Scientist: The target is a BFN domain-containing protein from the Asgard group.

Target sequence: MKPLLDYDFEVGPVVIDKEGATSAIILHLTPGEPVVFPAEFVADIGEKAGLVVMHHKDRVVKIFPVANEDIYLLRIEISDLSRNFLKQLNFAFNDAKLSDIIFTTGVCLRGERCYYECYFIPDQLVVTLNELEDSLKKIPGVSRVVLKKVS

Starting nanobody: QVQLVESGGGSVQAGGSLRLSCAASGNTGILKEMGWFRQGPGKEREGVASIIISSGNTYYTDSVKGRFTISQDNAKNTIYLQMNSLKPEDTAMYFCAGSDLPGGPFIEEKLFDYWGRGTQVTVSS

A model of the two together, with the target as the first chain:
Amino acid sequence: MKPLLDYDFEVGPVVIDKEGATSAIILHLTPGEPVVFPAEFVADIGEKAGLVVMHHKDRVVKIFPVANEDIYLLRIEISDLSRNFLKQLNFAFNDAKLSDIIFTTGVCLRGERCYYECYFIPDQLVVTLNELEDSLKKIPGVSRVVLKKVS
Amino acid sequence: QVQLVESGGGSVQAGGSLRLSCAASGNTGILKEMGWFRQGPGKEREGVASIIISSGNTYYTDSVKGRFTISQDNAKNTIYLQMNSLKPEDTAMYFCAGSDLPGGPFIEEKLFDYWGRGTQVTVSS
């Protein structure tokens, strides 16, 4: 049986191969136990904090390096996804100057109910968070708005 | 007044690759988002991938993530779909679509106003 892909392994601590577009390790995930990344992974991130997002549908966790930890989740539950809804949503974001978005996603369940989510930093908003929430609730096709700080 | 023309479809064995192109012409400056949809035999047309023209941000349906890549060449008003590791279930008519509104993560047929005639992709086992 051949060893892994003809790569040489160094003697001593695990050395991560950085010749490709990616580096990888296997970590064991035990509920309730901390997950410890190699120091080299953390050093490459370049920030001391990260936004950790669990993508429930994909069963994937993503870590987004952040310098600013004042991050909010906006979730919009949409009962009628339409071009008119998108037009009004885009106008509301532009009017509020909501532009510093770290991550966004959307999902439609069986084509009937859709969820738009984004994680953002509110520093550039020209309205209060309450004013933003209120304006979004008035858009036709919105059934619920959740706006909360990530803790 | 926007025309979308797909090319690059064909037949390939499972595990193979194909690259689709979609050239936009006419009043292309109104296009804010372009994407790919597909319709398999006996199925409804479904979103595959999309790209926001101004930012280059891309979105994918779950079944193609890691295998398909959407890209653009704005000088040519053209988008591409690189399809790798093709499976028989990827067999479908593939349509290029465009919108004057950014939909972001939603790749839904009713959000797109401009459509090409489609190009057939057939993946044999």
């Amino acid at each position: 049986m051949k060893p892994l892909l003809d790569y040489d392994f160094e003697v001593g601590p695990v050395v991560i191969d950085k010749e490709g577009a990616t580096s990888a390790i296997i970590l064991h995930l035990t509920p309730g136990e901390p997950v410890v990344f190699p120091a080299e992974f953390v050093a490459d991130i370049g920030e001391k904090a990260g936004l950790v997002v669990m993508h429930h549908k994909d069963r994937v966790v993503k870590i987004f390096p952040v310098a600013n930890e004042d991050i909010y989740l906006l979730r919009i539950e949409i009962s009628d996804l339409s071009r008119n809804f998108l037009k009004q949503l885009n106008f509301a974001f532009n009017d509020a100057k909501l532009s510093d978005i770290i991550f966004t996603t959307g999902v439609c369940l069986r084509g009937e109910r859709c969820y738009y989510e984004c994680y953002f930093i509110p520093d550039q908003l020209v309205v209060t968070l309450n004013e933003l929430e209120d304006s979004l609730k008035k858009i036709p096709g919105v059934s619920r708005v959740v706006l909360k700080k990530v803790s | 007044q926007v025309q979308l023309v797909e090319s690059g479809g064909g037949s390939v064995q499972a595990g193979g690759s194909l690259r689709l192109s979609c050239a936009a012409s006419g009043n292309t400056g109104i296009l804010k988002e372009m994407g790919w949809f597909r319709q398999g035999p006996g199925k409804e047309r479904e979103g595959v991938a999309s790209i926001i023209i101004s930012s280059g941000n891309t979105y994918y349906t779950d079944s193609v993530k890691g295998r398909f890549t959407i890209s653009q060449d704005n000088a040519k008003n053209t988008i591409y779909l690189q399809m790798n590791s093709l499976k028989p279930e990827d067999t479908a008519m593939y349509f290029c679509a465009g919108s004057d509104l950014p939909g972001g993560p939603f790749i839904e047929e009713k959000l797109f106003d401009y459509w090409g005639r489609g190009t057939q992709v057939t993946v044999s086992s």

Every structure and binding effect here is computed by a model rather than measured.

Numbering sequentially along each chain, what do K32F and E108P do to the binder?

Colleague: Predicted affinity is much lower. Binder K32 in CDR1 has no steady target contact, while E108 in CDR3 rests against target L81. The mutant has no reliable pose. Proline may restrict the loop's shape, but its effect can't be separated from that of K32F.

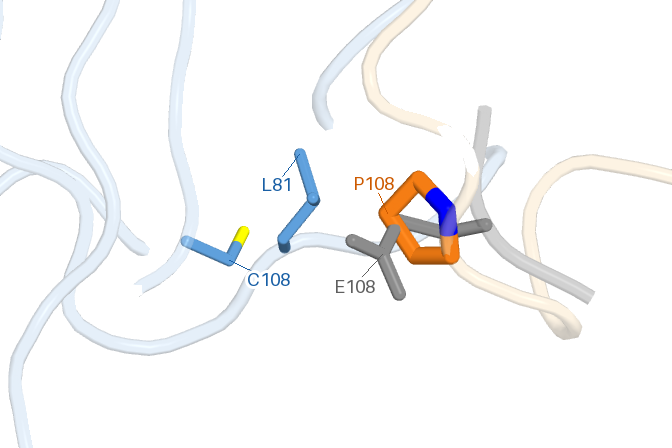
E108P near target L81 and C108, with the old side chain gray, the new one orange and target residues blue. The close-ups each come from a single predicted structure, whose polar contacts are dashed; the text follows the consensus of the predictions, so the two can differ.

Scientist: What about I107F with K110S, both in CDR3?

Colleague: That mutant scores far below the starting design. Binder I107 has no consistent contact, but K110 lies against target L81 and hydrogen-bonds to its backbone. Serine may be too short to reach, though the model finds no convincing placement to check that against.

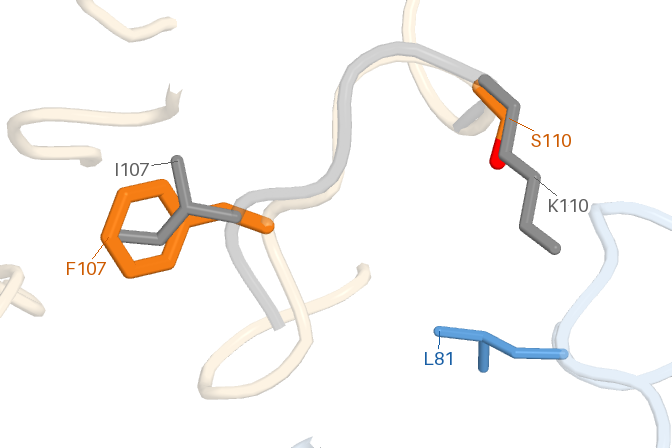
K110S and I107F overlaid on the earlier pose, with target L81.

Scientist: How does the CDR3 pair S99R and E108D fare?

Colleague: Computed binding goes down. Binder S99 hydrogen-bonds to target R83, so arginine there could bring two positive charges together. E108D keeps its charge but shortens the side chain touching target L81. Both explanations are inferences, since the new pose is uncertain.

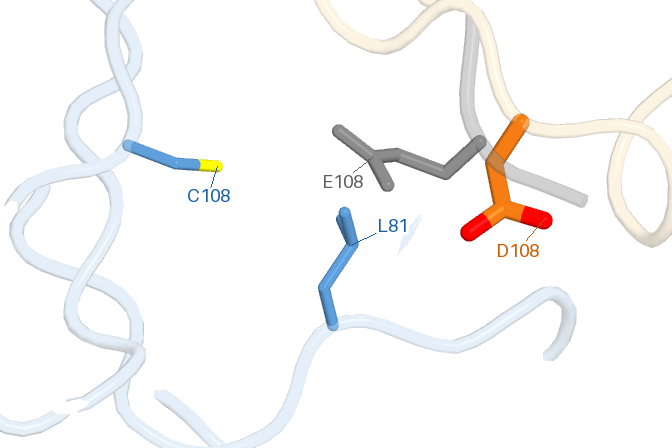
E108D beside target L81 and C108.

Scientist: And L101V with F106K, in the same loop?

Colleague: The pair is expected to hurt badly. Binder L101 lies against target R83 and K87. Binder F106 nestles among target I78, L81, G106, C108, C114, Y115 and Y116, a largely nonpolar patch where lysine's charge would be costly to bury. That makes F106K my suspect, but valine also shortens the reach at 101, and no dependable pose emerges.

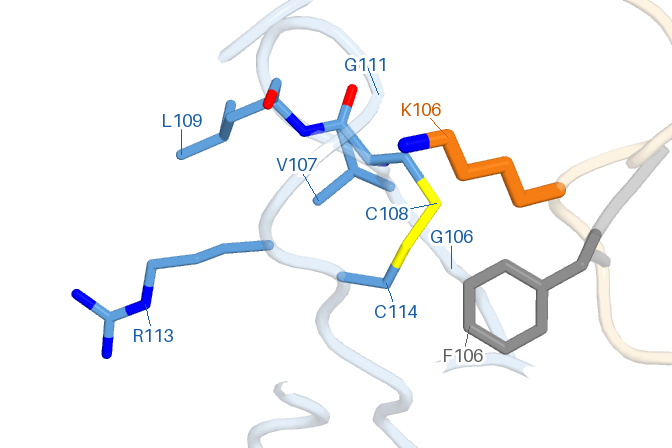
F106K overlaid on the earlier pose, with target G106, C108, C114 and nearby residues.

Scientist: Suppose CDR3 takes P102D, G103F and L111F.

Colleague: The predicted effect is negative. Binder P102 touches target N90 and hydrogen-bonds to it through the backbone, while G103 only grazes target L86. Binder L111 fits against target L81, S82, R83 and L86, with a backbone hydrogen bond to R83. The added rings might crowd this surface, but the mutant's placement is too uncertain to tell.

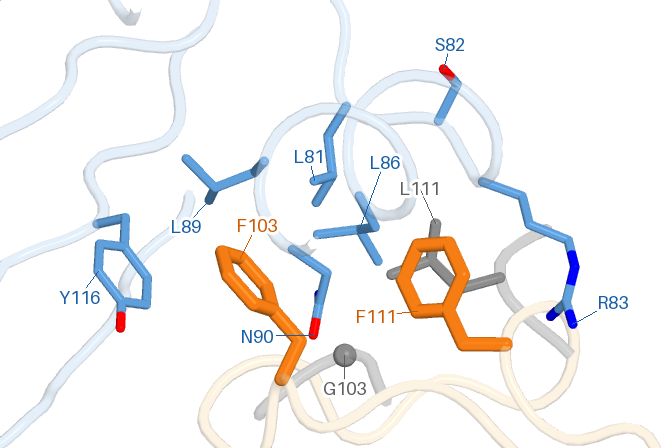
L111F and G103F with target L81, S82, R83, L86 and N90.

Scientist: What happens with S99G and P102T?

Colleague: Computed binding drops sharply, and the model cannot settle on a pose. Glycine removes the hydroxyl that binder S99 can offer target R83, and threonine replaces the proline against target N90. Both substitutions could also make CDR3 floppier and so costlier to hold in place.

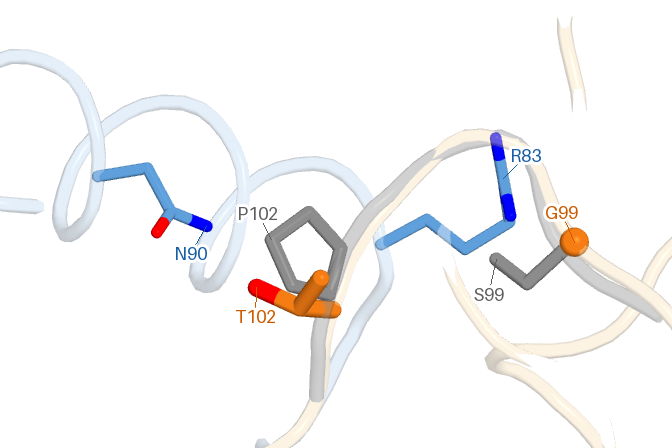
P102T and S99G overlaid on the earlier pose, with target R83 and N90.

Scientist: How about L101N together with P102L?

Colleague: This mutant scores far below the start, which remains the running best. Binder L101 leans on target R83 and K87, whose long hydrocarbon stems can suit a leucine despite their charged tips. Asparagine may lose that fit, while P102L alters the contact with target N90. Without a trustworthy pose, the cause stays open.

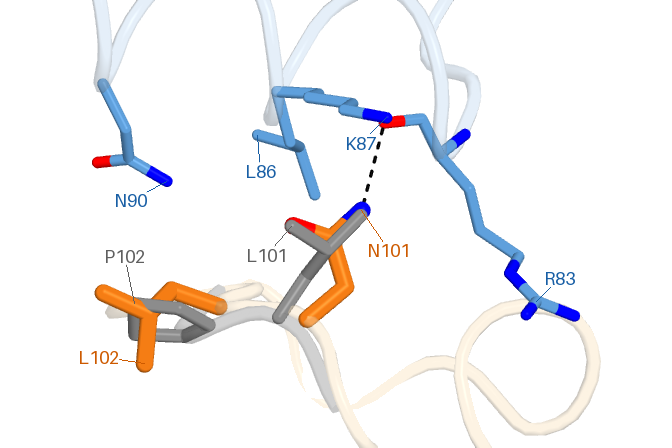
P102L and L101N near target R83, L86, K87 and N90.

Scientist: What do Y59F in CDR2 and D113L in CDR3 do?

Colleague: Predicted affinity is higher, and this becomes the running best. Binder Y59 only brushes target T104, whereas phenylalanine packs against it, perhaps settling closer without the hydroxyl. Binder L113 gives up aspartate's salt bridge to target R83 but still rests on that arginine. So the bridge seems dispensable in this combination, and binder D100 offers R83 another acidic partner. Either substitution could account for the gain.

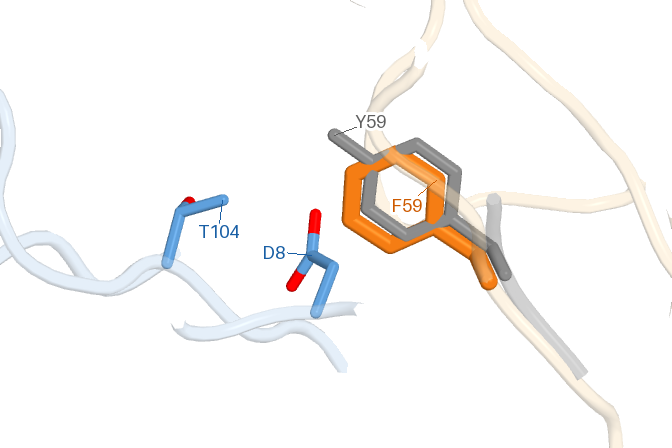
Y59F with target D8 and T104.

Scientist: From there, what about I107Q and L113D?

Colleague: They are expected to hurt substantially, and no reliable pose remains. Binder I107 has no steady target contact, though it might support the loop next to F106. L113D swaps the leucine against target R83 back to aspartate. The starting design holds its pose with that aspartate, so the reversal by itself is an incomplete explanation.

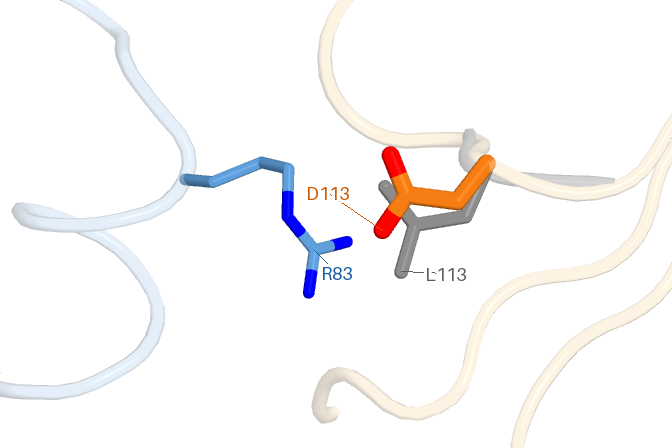
L113D overlaid on the earlier pose, with target R83.

Scientist: And tyrosines in CDR3, E108Y and K110Y?

Colleague: The mutant scores above the running best, so both are carried forward. Binder Y108 touches target L81 and C108, as the glutamate does in the running best. Y110 keeps the hydrogen bond to the L81 backbone but loses lysine's packing there. Binder L111 also loses touch with L81, and the framework salt bridge from K65 to target D58 disappears. The contacts don't explain the gain, although uncharged rings may suit this nonpolar surface better than charged side chains.

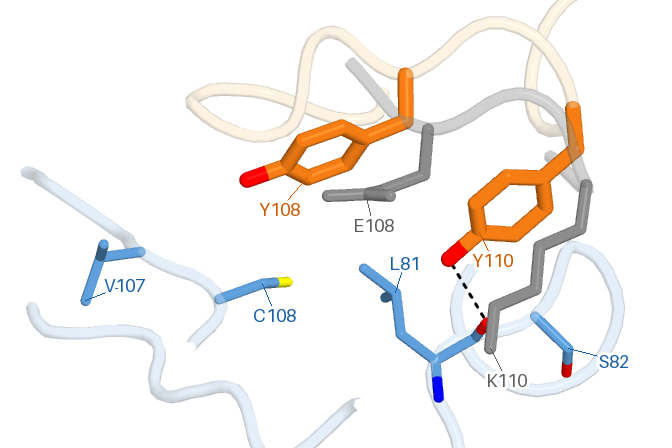
K110Y and E108Y with target L81, S82, V107 and C108.

Scientist: What comes of L31I in CDR1, N57S in CDR2 and L111F in CDR3?

Colleague: Predicted affinity is far lower, with the binder's position unresolved. Neither L31 nor N57 of the binder makes a lasting target contact, whereas L111 sits against target S82, R83 and L86. I suspect the rigid phenylalanine fits poorly there, but the other substitutions could affect loop shape.

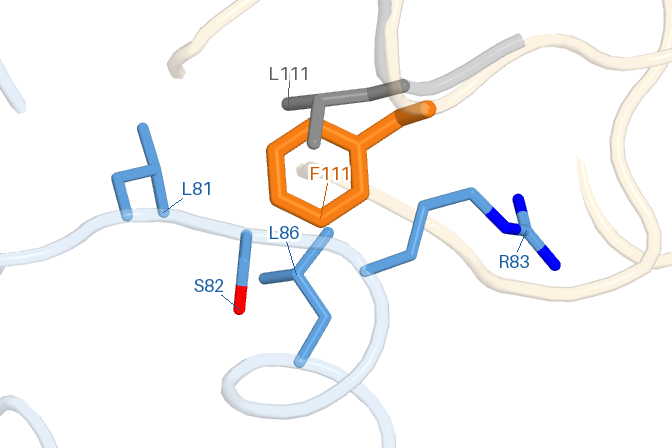
L111F overlaid on the earlier pose, with target L81, S82, R83 and L86.

Scientist: What if P102D is paired with L113D?

Colleague: The predicted effect is strongly negative. Aspartates replace the proline against target N90 and the leucine against target R83, and the pose becomes unreliable. Target R83 and K87 make this helix look inviting for acids, but charged groups must shed water to bind, and a poorly placed one may not repay that cost.

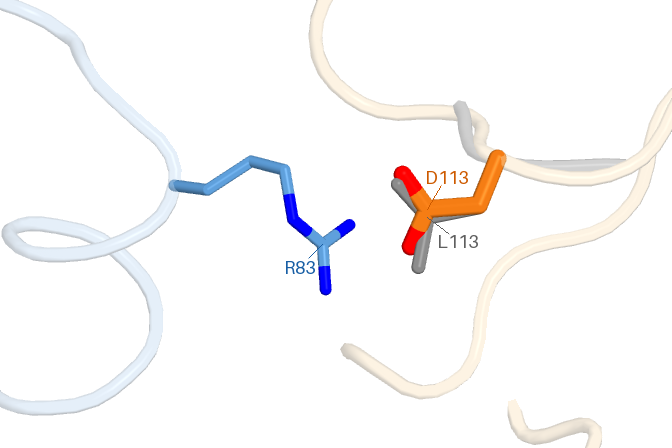
L113D overlaid on the earlier pose, with target R83.

Scientist: How do P105I and L111W compare, both in CDR3?

Colleague: Computed binding goes down a long way, and the binder sits differently. Binder P105 covers target T105, G106 and Y116, while isoleucine touches only G106. Binder W111 lies against target L89 and N90, leaving leucine's place by S82, R83 and L86 and losing the backbone bond to R83. The bulky ring or the loss of proline's rigidity could drive the shift.

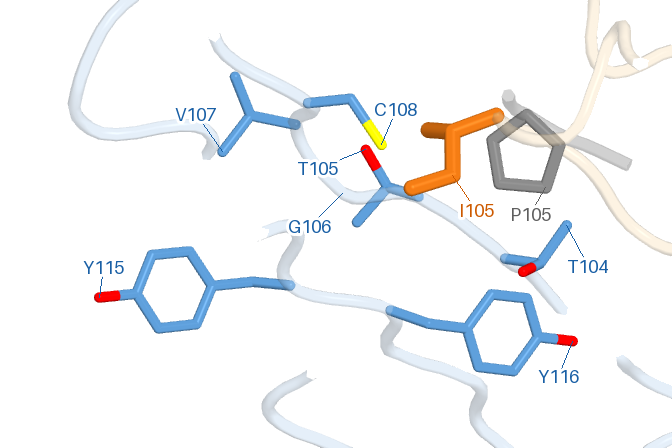
P105I with target T104, T105, G106 and Y116.

Scientist: And G103L with L111F?

Colleague: That scores far below the running best, again in a different pose. Where binder G103 skims target L86, leucine now meets target L89, F93 and Y116. But binder F111 keeps only the L86 contact, losing S82 and R83. New nonpolar contacts apparently don't make up for the original arrangement. Every mutant so far with an aromatic at 111 scores lower, though each carries other substitutions.

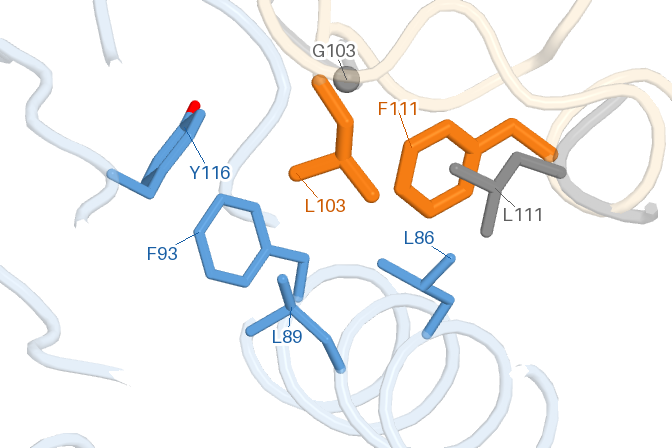
L111F and G103L, with the old binder overlaid on the new pose, near target L86, L89, F93 and Y116.

Scientist: What about N57H in CDR2, with P102V and G103L?

Colleague: These are expected to help, and the mutant becomes the running best. Binder H57 reaches target I101, where asparagine has no steady contact. V102 loses proline's packing on target N90 but keeps the backbone hydrogen bond, so proline isn't required for it. L103 only grazes target L86, as glycine does, while binder L101 gains a contact with L86. The added packing may explain the gain, though no substitution is isolated. G103L is evidently tolerated here, which strengthens the suspicion about L111F in the previous mutant.

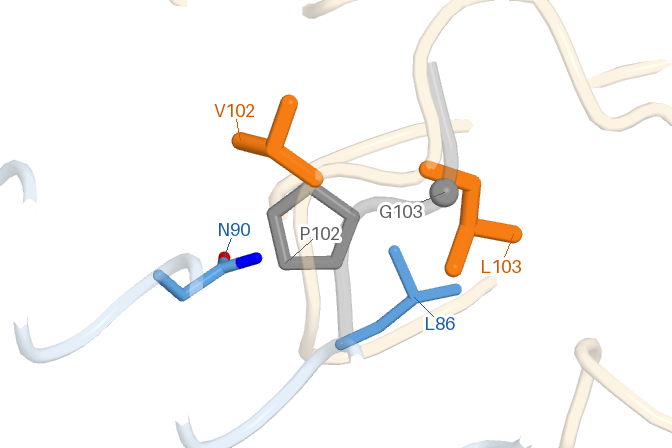
P102V and G103L with target L86 and N90.

Scientist: Which design is best overall?

Colleague: That one, carrying N57H, Y59F, P102V, G103L, E108Y, K110Y and D113L. Its predicted affinity is far higher than the start's, and its interface is modelled with confidence.

Final nanobody: QVQLVESGGGSVQAGGSLRLSCAASGNTGILKEMGWFRQGPGKEREGVASIIISSGHTFYTDSVKGRFTISQDNAKNTIYLQMNSLKPEDTAMYFCAGSDLVLGPFIYEYLFLYWGRGTQVTVSS

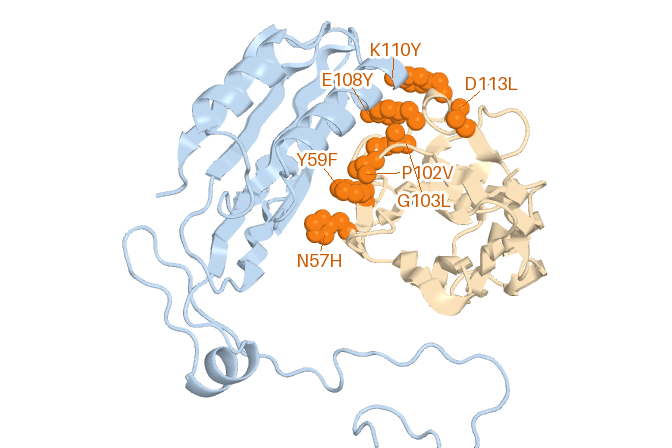
The final complex, with the target pale blue, the binder pale orange and side chains that differ from the start as orange spheres.

Scientist: So what does this target want from a binder?

Colleague: The predictions favor a largely nonpolar CDR3 spanning a strand surface and a helix. On the strands, binder F106 supplies a ring for the patch around target I78, L81, C108, C114 and Y116, and P105 lies against target T104 through G106. Tyrosines at binder 108 and 110 meet target L81, by packing and by a hydrogen bond to its backbone, respectively.

Along the helix, the favored design has leucines at binder 101, 111 and 113, all touching target R83, with D100 supplying a salt bridge. The backbones of binder 102 and 111 hydrogen-bond to target N90 and R83. In CDR2, rings at 57 and 59 reach target I101 and T104, while framework D62 and K65 pair with target K57 and D58.

The predictions argue against charge at binder 106, aromatics at 111, extra aspartates facing the helix, and replacing P105 or the serine at 99. Those cautions all come from combined substitutions, so each is an inference about what computed binding favors.